# Fitting a three-helix minibinder to a UPF0302 protein

The surface this binder covers has two main parts. One is a long helix with exposed aromatic and aliphatic side chains. The other is a stretch of loop and short helix, edged by charged residues and the first few residues of the chain. Both belong to the target, UPF0302 protein DCC39_06020 from Bacillales.

Target sequence: MNSSISIAEKKEFLKWFLKNYRFHKRECVWLINYFISDDLVMENLHFVEKAEYCPKAIILSTVCSNEVPFRFLKENIVTSDVEKSFHDIRLNPEEQVFVQLNFQHSNKNPQYSVVMEENPFLPESLHPTKQYEIWAGLILDEAVTSYREQCLYEKINEALDNKDKETFLKLTEQLKRERSSMQ

The binder has 65 residues and folds into three helices.

Starting binder sequence: MSLSEKLTFVFSALKKELRRLGFSEPEIARIIRDIARELMRRLPDDASDEEIERAIREVIAERRQ

Here is the predicted structure of the unmutated complex.
């Protein structure tokens, strides 16, 4: 699997998640902390929607959700026992694990968007149309331009904080030129 | 399909292009988080494809100023 989401980003997300949400079962907190502590497990851990279609999956729900608190699915096994999932994952850290998180407002959460991946096991009837790729193309230029401008502002502020007049003047002039060309 | 699922497909395509352009993973995470925030603030939980397209065009139009 060609997962590009870094371990660092996934750990950062899970730490944020533990800080902001609570689970029904304390064992879920143990399990998440285990994921954070183990780089090999984290490398093979993927956040997806509809994890029930995956061959090895965990569904975790916060107290603010109306979903089942915990489910582990592997082959013919379906269990709500967090400890069983922990033992399986600890003994098989190279296996891909697909995690679905159910929490309030997950549908519109930018932190979650950073780490979310397409579910490679979705049935054909649920696959996206080409429209979504077209939309990504429309956003791409704006996303890059906005990021570069923001980075330029940060460098200008850094130069100001360091009293680096030459760098400040150079960067502010660069900003003026780039904004003029963008119109 | 939920808004989260629709946006996951859009952002997955965007992440792929950003990697092709040579952005680092921390840079990509920041870019995705910022654009997701802008889009999501303009969208209902059950947004239609038409609403998503409108939100995208609004974000692009606002940033041209």
């Amino acid at each position: 699997m060609n997962s590009s989401i870094s371990i660092a980003e996934k750990k950062e997300f899970l730490k944020w998640f533990l800080k902001n949400y609570r689970f029904h079962k304390r064992e879920c907190v143990w399990l998440i902390n285990y994921f954070i502590s183990d780089d090999l497990v984290m490398e093979n851990l993927h956040f997806v929607e509809k994890a029930e279609y995956c061959p090895k999956a965990i569904i975790l729900s916060t107290v603010c959700s109306n979903e089942v608190p915990f489910r582990f699915l592997k082959e013919n096994i379906v269990t709500s026992d967090v400890e069983k999932s922990f033992h399986d994952i600890r003994l098989n850290p190279e296996e891909q694990v697909f995690v679905q998180l159910n929490f309030q407002h997950s549908n519109k959460n930018p932190q979650y968007s950073v780490v979310m991946e397409e579910n490679p096991f979705l049935p054909e009837s649920l696959h996206p149309t080409k429209q979504y790729e077209i939309w990504a193309g429309l956003i791409l230029d704006e996303a890059v331009t906005s990021y570069r401008e923001q980075c330029l502002y940060e460098k200008i502020n850094e130069a100001l904080d360091n009293k680096d007049k030459e760098t400040f003047l150079k960067l502010t002039e660069q900003l003026k030129r780039e904004r003029s060309s963008m119109q | 399909m939920s808004l989260s699922e629709k946006l996951t497909f859009v952002f997955s395509a965007l992440k792929k292009e950003l990697r092709r352009l040579g952005f680092s993973e921390p840079e990509i995470a920041r870019i995705i988080r910022d654009i997701a925030r802008e889009l999501m603030r303009r969208l209902p939980d059950d947004a239609s494809d038409e609403e998503i397209e409108r939100a995208i065009r609004e974000v692009i139009a606002e940033r041209r100023q």

Every structure and outcome here is a computed prediction, untested by experiment. Each design makes two changes to the working design, meaning the best sequence so far, and is compared with it. Changes always refer to binder residues.

## Contacts across the three helices

Binding-wise, the variant with A36R and R57Y is predicted to be severely impaired. In binder helix 2, A36 rests against target P110, while the arginine instead reaches target S113 and hydrogen-bonds to its backbone. In helix 3, Y57 lies against target L138, which R57 only grazes. Binder S4 also loses its hydrogen bonds to target E49 and N107. A long side chain at 36 may disturb the fit, though either change could be responsible. Neither is kept.

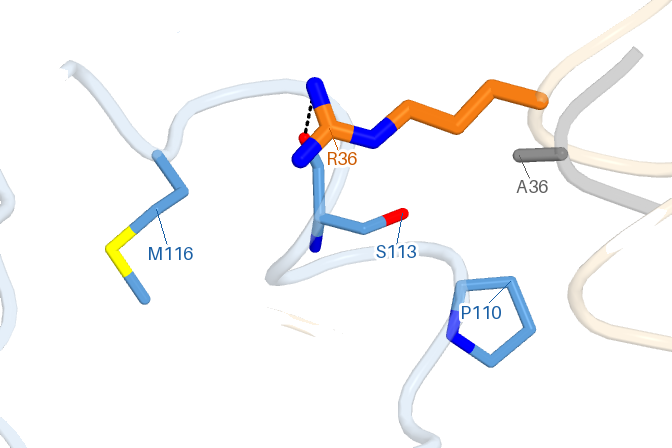
A36R beside target P110, S113 and M116, with the old side chain in gray, the new one in orange and target residues in blue. Here and below, any dashes link polar atoms that lie close in one sampled model; the text goes by what most predictions agree on, which may be fewer bonds.

Predicted affinity for the variant with L3N and A36G goes down. L3, near the start of binder helix 1, leans on target K108, whereas asparagine only brushes target N107. Glycine at 36 removes the methyl group that meets target P110. Both changes give up nonpolar contact, which plausibly explains the loss, and the starting sequence remains the working design.

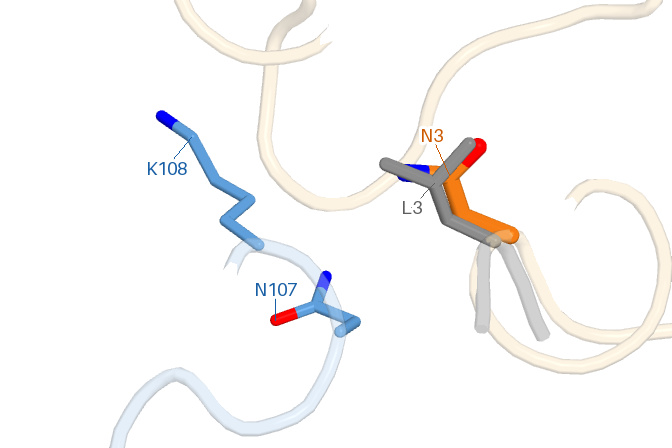
L3N beside target N107 and K108.

Introducing E27I and I56Y is expected to lower binding to the target sharply. In binder helix 2, isoleucine at 27 still touches target Y147 but cannot make the glutamate's hydrogen bond to it. In helix 3, I56 contacts target W135 and I139, and tyrosine retains only W135. The missing bond, an awkward fit for the ring, or both could be the cause. The pair is dropped.

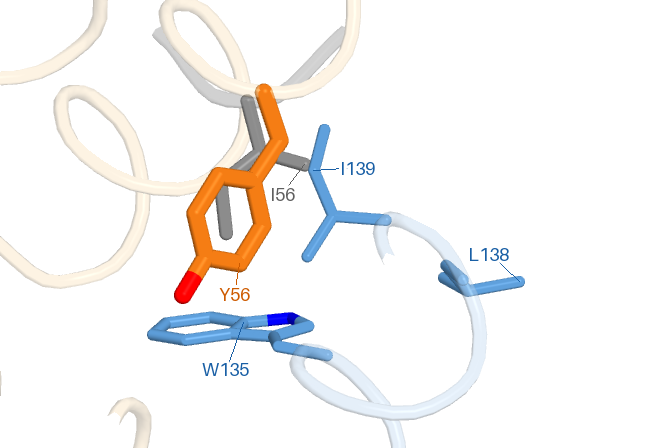
I56Y with target W135, L138 and I139.

Let's talk about K6E and E53Q. Together they make little difference to predicted binding. Position 6 in binder helix 1 moves from target Y132 to W135, while position 53 in helix 3 trades contact with target W135 for a hydrogen bond to Q131. These polar side chains seem able to find alternative partners, but with no clear gain the working design stays as it is.

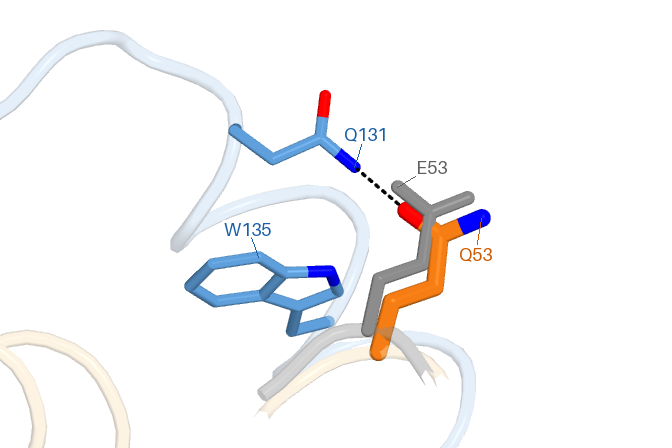
E53Q with target Q131 and W135.

## The target's long helix

The sequence containing E17R and R19L is modelled to bind the target more loosely. Both positions lie in binder helix 1. Residue 17 stays against target L140 despite its reversed charge. Leucine at 19 still touches target S4 but loses the arginine's hydrogen bond to it. That bond may matter, although its effect cannot be separated from the charge reversal. Both changes are set aside.

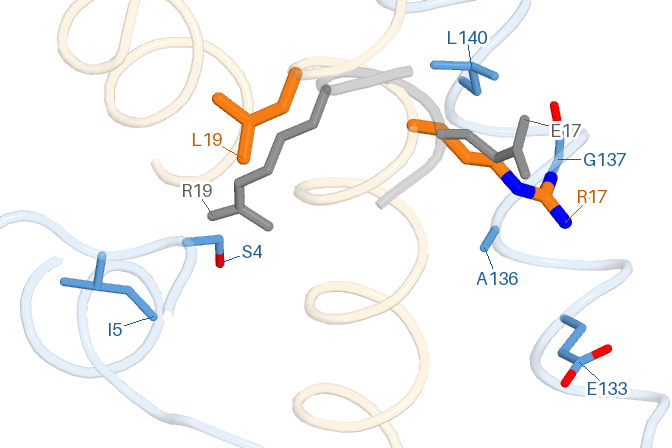
E17R and R19L with target S4, I5, E133, A136 and L140.

Binding-wise, the variant with L14W and R63K is heavily impaired in the prediction. In binder helix 1, L14 meets target L140, and tryptophan extends that contact to I139 and A143. In helix 3, lysine at 63 lies against target Y147, giving up the arginine's salt bridge to E142 and hydrogen bond to S146. The lost polar links may outweigh the broader contact, or the large ring may itself fit poorly. Neither change stays.

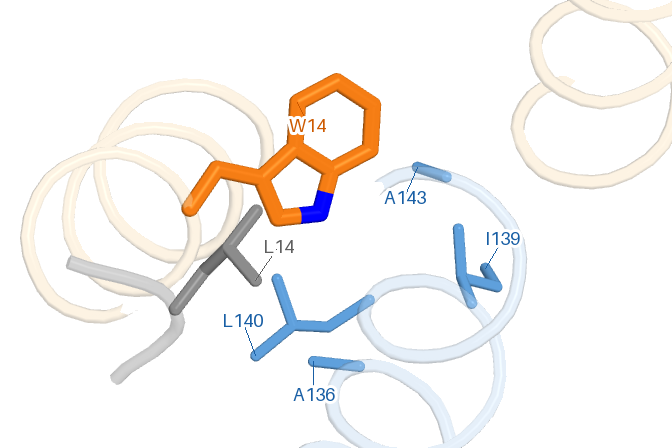
L14W among target A136, I139, L140 and A143.

Predicted affinity for the variant with I31M and R57Y goes down. Methionine at 31, in binder helix 2, touches target A143 and Y147 just as isoleucine does, and Y57 again makes fuller contact with target L138 than arginine. The contacts do not explain the decline, and the design is discarded.

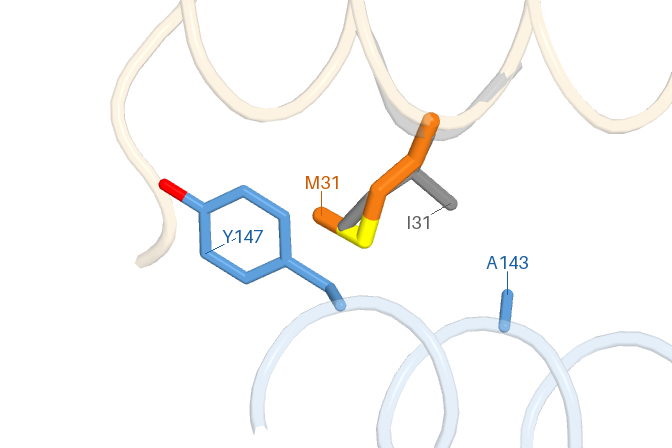
I31M beside target A143 and Y147.

## The target's short helix and its surroundings

Introducing K15Y and E17L is predicted to lower binding to the target greatly. Binder K15, in helix 1, lies against target I5 and V114 and hydrogen-bonds to the backbone of target S113, V114 and M116. Tyrosine finds no lasting contact, and the whole binder shifts. Leucine at 17 still meets target L140. Lysine's positive tip suits exposed backbone carbonyls, so losing it is the likelier cause. The pair is rejected.

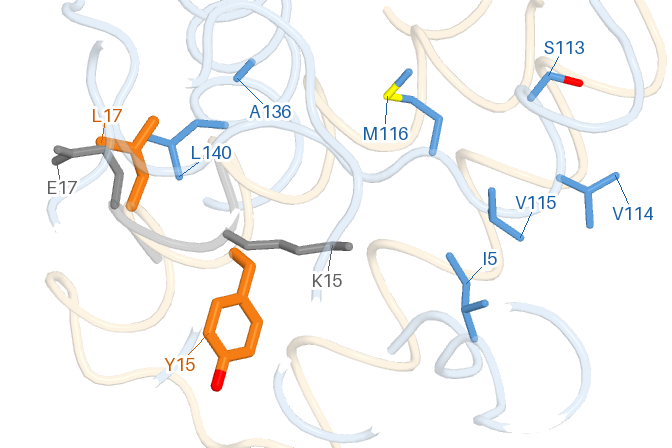
K15Y and E17L with target I5, S113 through M116, A136 and L140.

Let's talk about K6R and A36V. They hurt predicted binding badly. Arginine at 6 keeps the lysine's contact with target Y132, but valine at 36 leaves target P110 and only skims S113 and V114. Arginine, glycine and valine at 36 have each weakened or lost the proline contact. This suggests that alanine's size suits the spot, though each replacement comes with a second change. The working design keeps K6 and A36.

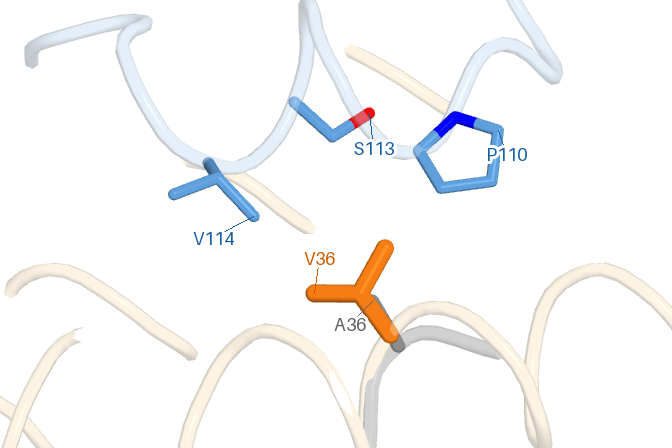
A36V with target P110, S113 and V114.

The sequence containing K15V and I32L is computed to bind the target far more loosely. Valine at 15 has no side-chain donor to replace the lysine's bonds to the target backbone, and it only grazes target S4. In binder helix 2, I32 sits against target S113 and V114, whereas leucine hardly reaches V114. Both changes thin out the same patch, probably compounding the damage, and neither is kept.

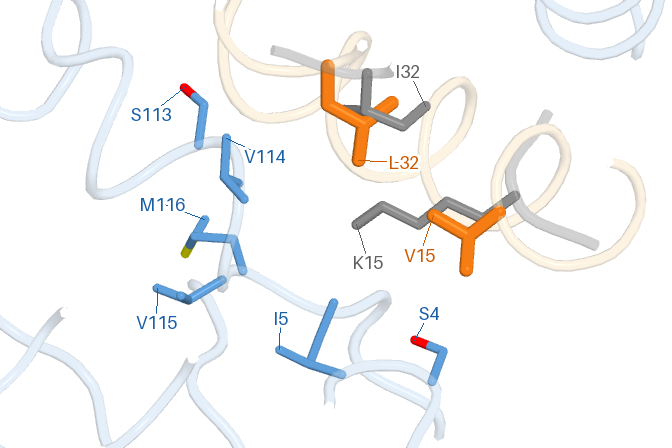
K15V and I32L with target S4, I5 and S113 through M116.

Binding-wise, the variant with R37F and P44W is predicted to be essentially unchanged. Position 37 in binder helix 2 only brushes target P110 with either side chain. In the following loop, P44 makes glancing contact with target K108, and tryptophan has no consistent partner. Aromatic rings seem to add little where they hardly reach the target, so the starting sequence stays in place.

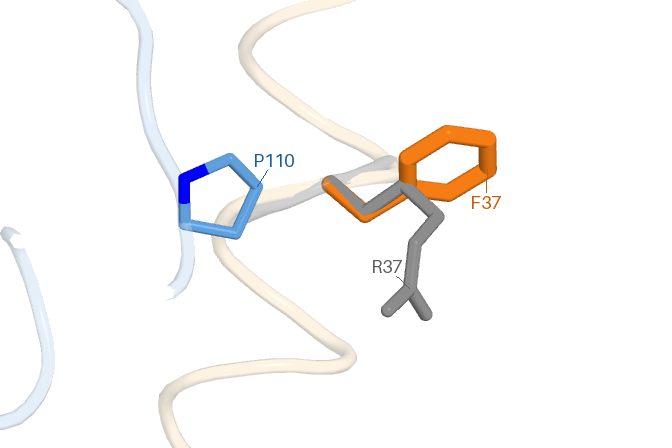
R37F near target P110.

Predicted affinity for the variant with E5R and K15R goes up. In binder helix 1, position 5 switches its salt bridge from target K50 to target E49. Arginine at 15 keeps the contact with target I5 and a hydrogen bond to the V114 backbone, preserving part of the lysine's role as tyrosine and valine do not. Binder T8 and S12 also gain interactions with target E118. A positive charge at 5 may suit this acidic neighborhood, but the credit belongs to the pair. This becomes the working design.

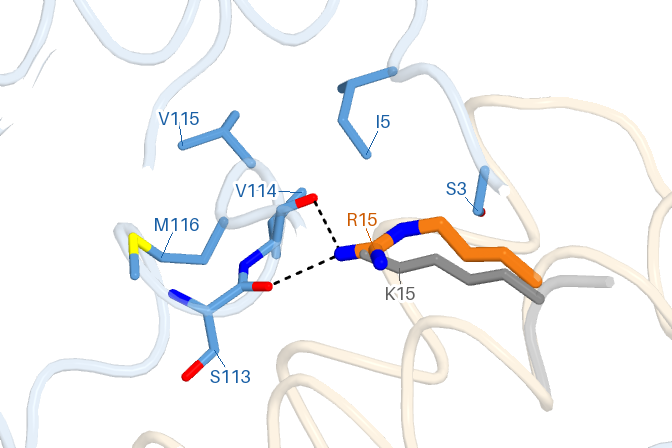
K15R with target S3, I5 and S113 through M116.

## Binder helix 1 and the target loop around K108

Introducing A13I and M40Y is expected to raise binding to the target. In binder helix 1, A13 scarcely reaches target A136, while isoleucine spans target Y132, E133 and A136. In helix 2, tyrosine at 40 keeps the methionine's contacts with target K108, N109 and P110, adds N107 and hydrogen-bonds to S113. Both larger side chains appear to fill available space, and both are carried forward alongside R5 and R15.

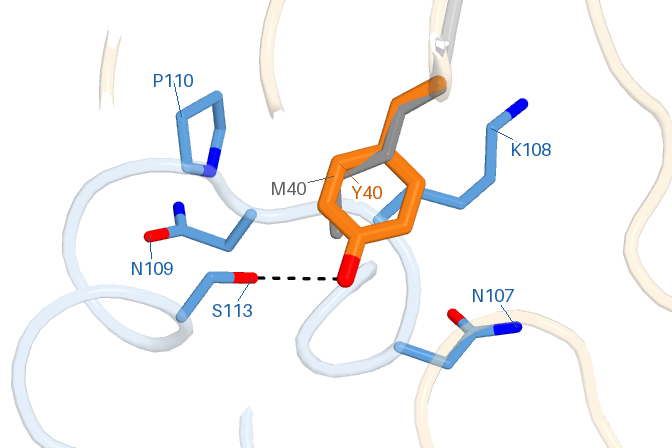
M40Y with target N107 through P110 and S113.

Let's talk about V10I and Y40M. They hurt modelled binding severely. Isoleucine at 10, in binder helix 1, meets target Y132, W135 and A136 just as valine does. Returning to methionine at 40 gives up target N107 and the bond to target S113. That points to a role for the ring, although the extra carbon at 10 could also crowd a snug site. V10 and Y40 stay.

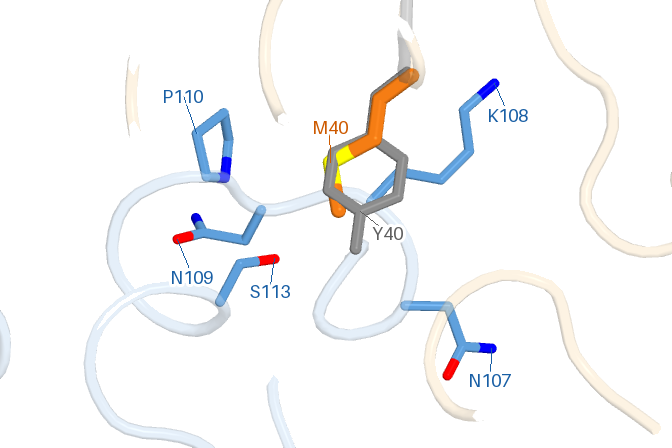
Y40M with target N107 through P110 and S113.

The sequence containing K6G and L14F is predicted to bind the target more loosely. Glycine at 6 loses most of the lysine's contact with target Y132 and may destabilize binder helix 1. Phenylalanine at 14 adds target A136 to the leucine's I139 and L140, but binder L21 loses touch with target L140. As with tryptophan, a ring here may cost more than its added contact earns. Neither change is adopted.

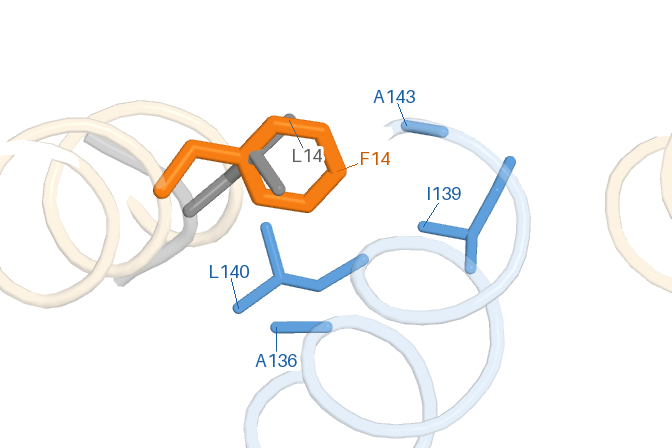
L14F among target A136, I139, L140 and A143.

Binding-wise, the variant with T8L and E17I is computed to be greatly impaired. Both helix 1 positions keep their partners: target M116, E117 and E118 for residue 8, and target L140 for residue 17. Binder L21 slips off target L140, but the contacts hardly explain so large a drop. One possibility is that leucine at 8 sits poorly beside two target glutamates. The pair is dropped.

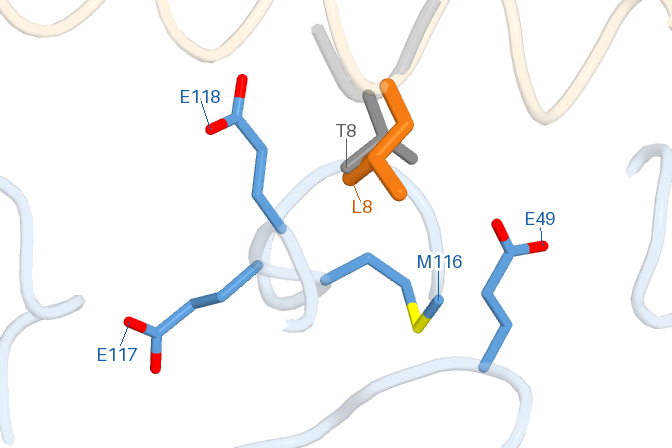
T8L with target E49, M116, E117 and E118.

Predicted affinity for the variant with Y40F and I60T stays about the same. Phenylalanine at 40 covers target N107 through P110 as tyrosine does, without the bond to target S113. In binder helix 3, threonine at 60 keeps target E142 and exchanges L138 for I139. Unless the two changes offset each other, the ring at 40 seems to matter more than its hydroxyl. The working design is retained.

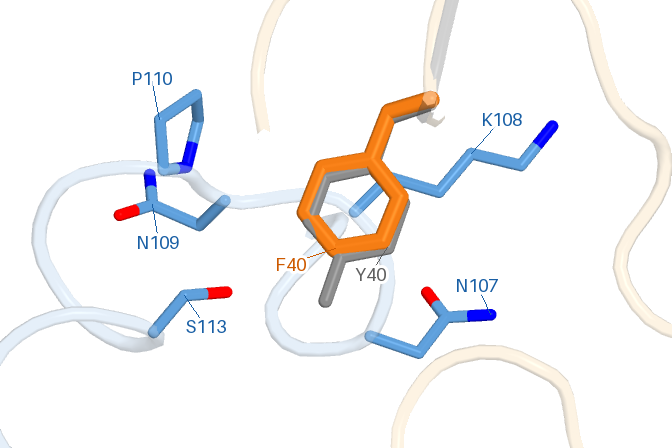
Y40F with target N107 through P110 and S113.

Introducing R5E and Y40N is expected to lower binding to the target. In the working design, binder R5 forms a salt bridge with target E124, whereas glutamate pairs with target K50 again. Asparagine at 40 hydrogen-bonds to target K108 but gives up N107, N109, P110 and S113. A small polar side chain seems a poor substitute for the ring, though the charge reversal may contribute too. Neither change is kept.

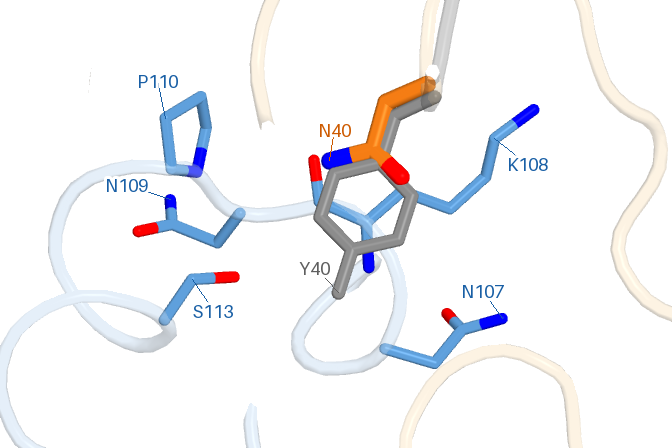
Y40N with target N107 through P110 and S113.

## The whole interface

The best design overall carries E5R, A13I, K15R and M40Y. Its predicted binding is far better than that of the starting sequence, and its interface is modelled with confidence.

Final binder sequence: MSLSRKLTFVFSILRKELRRLGFSEPEIARIIRDIARELYRRLPDDASDEEIERAIREVIAERRQ

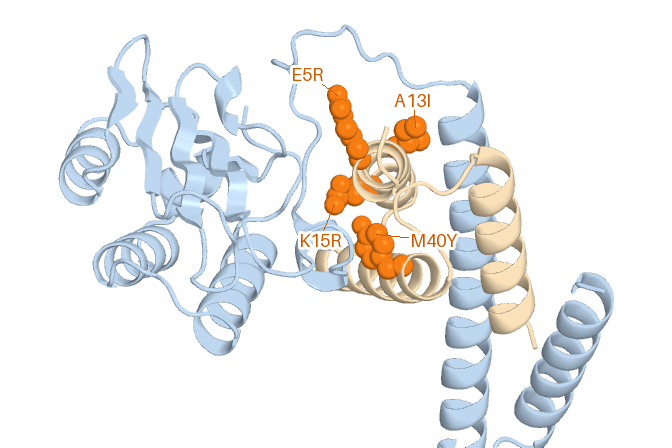
The final complex, with the target in pale blue, the binder in pale orange and the side chains that differ from the start as orange spheres.

Because the changes come in pairs, preferences at single positions are inferences. Along the target's long helix, from Y132 to L140, the predictions favor aliphatic binder side chains: valine at 10, isoleucine at 13 and 56, and leucine at 14. Designs with aromatic rings at 14, 56 or 57 all fare worse. So does every design that replaces binder E17, for reasons the contacts leave unclear. Binder R63, paired with target E142, also looks worth keeping.

Around the target's short helix, the predictions favor a long, positive hydrogen-bond donor at binder position 15 to reach the backbone of target S113 and V114. They also favor alanine at 36 against target P110, and tyrosine or phenylalanine at 40 across target N107 through P110. Near the target's acidic loops, they lean toward arginine at 5 and threonine at 8. The changes to avoid on this side are those that remove the charge at 15, alter the size of 36, take the ring from 40, or put a bulky nonpolar side chain at 8.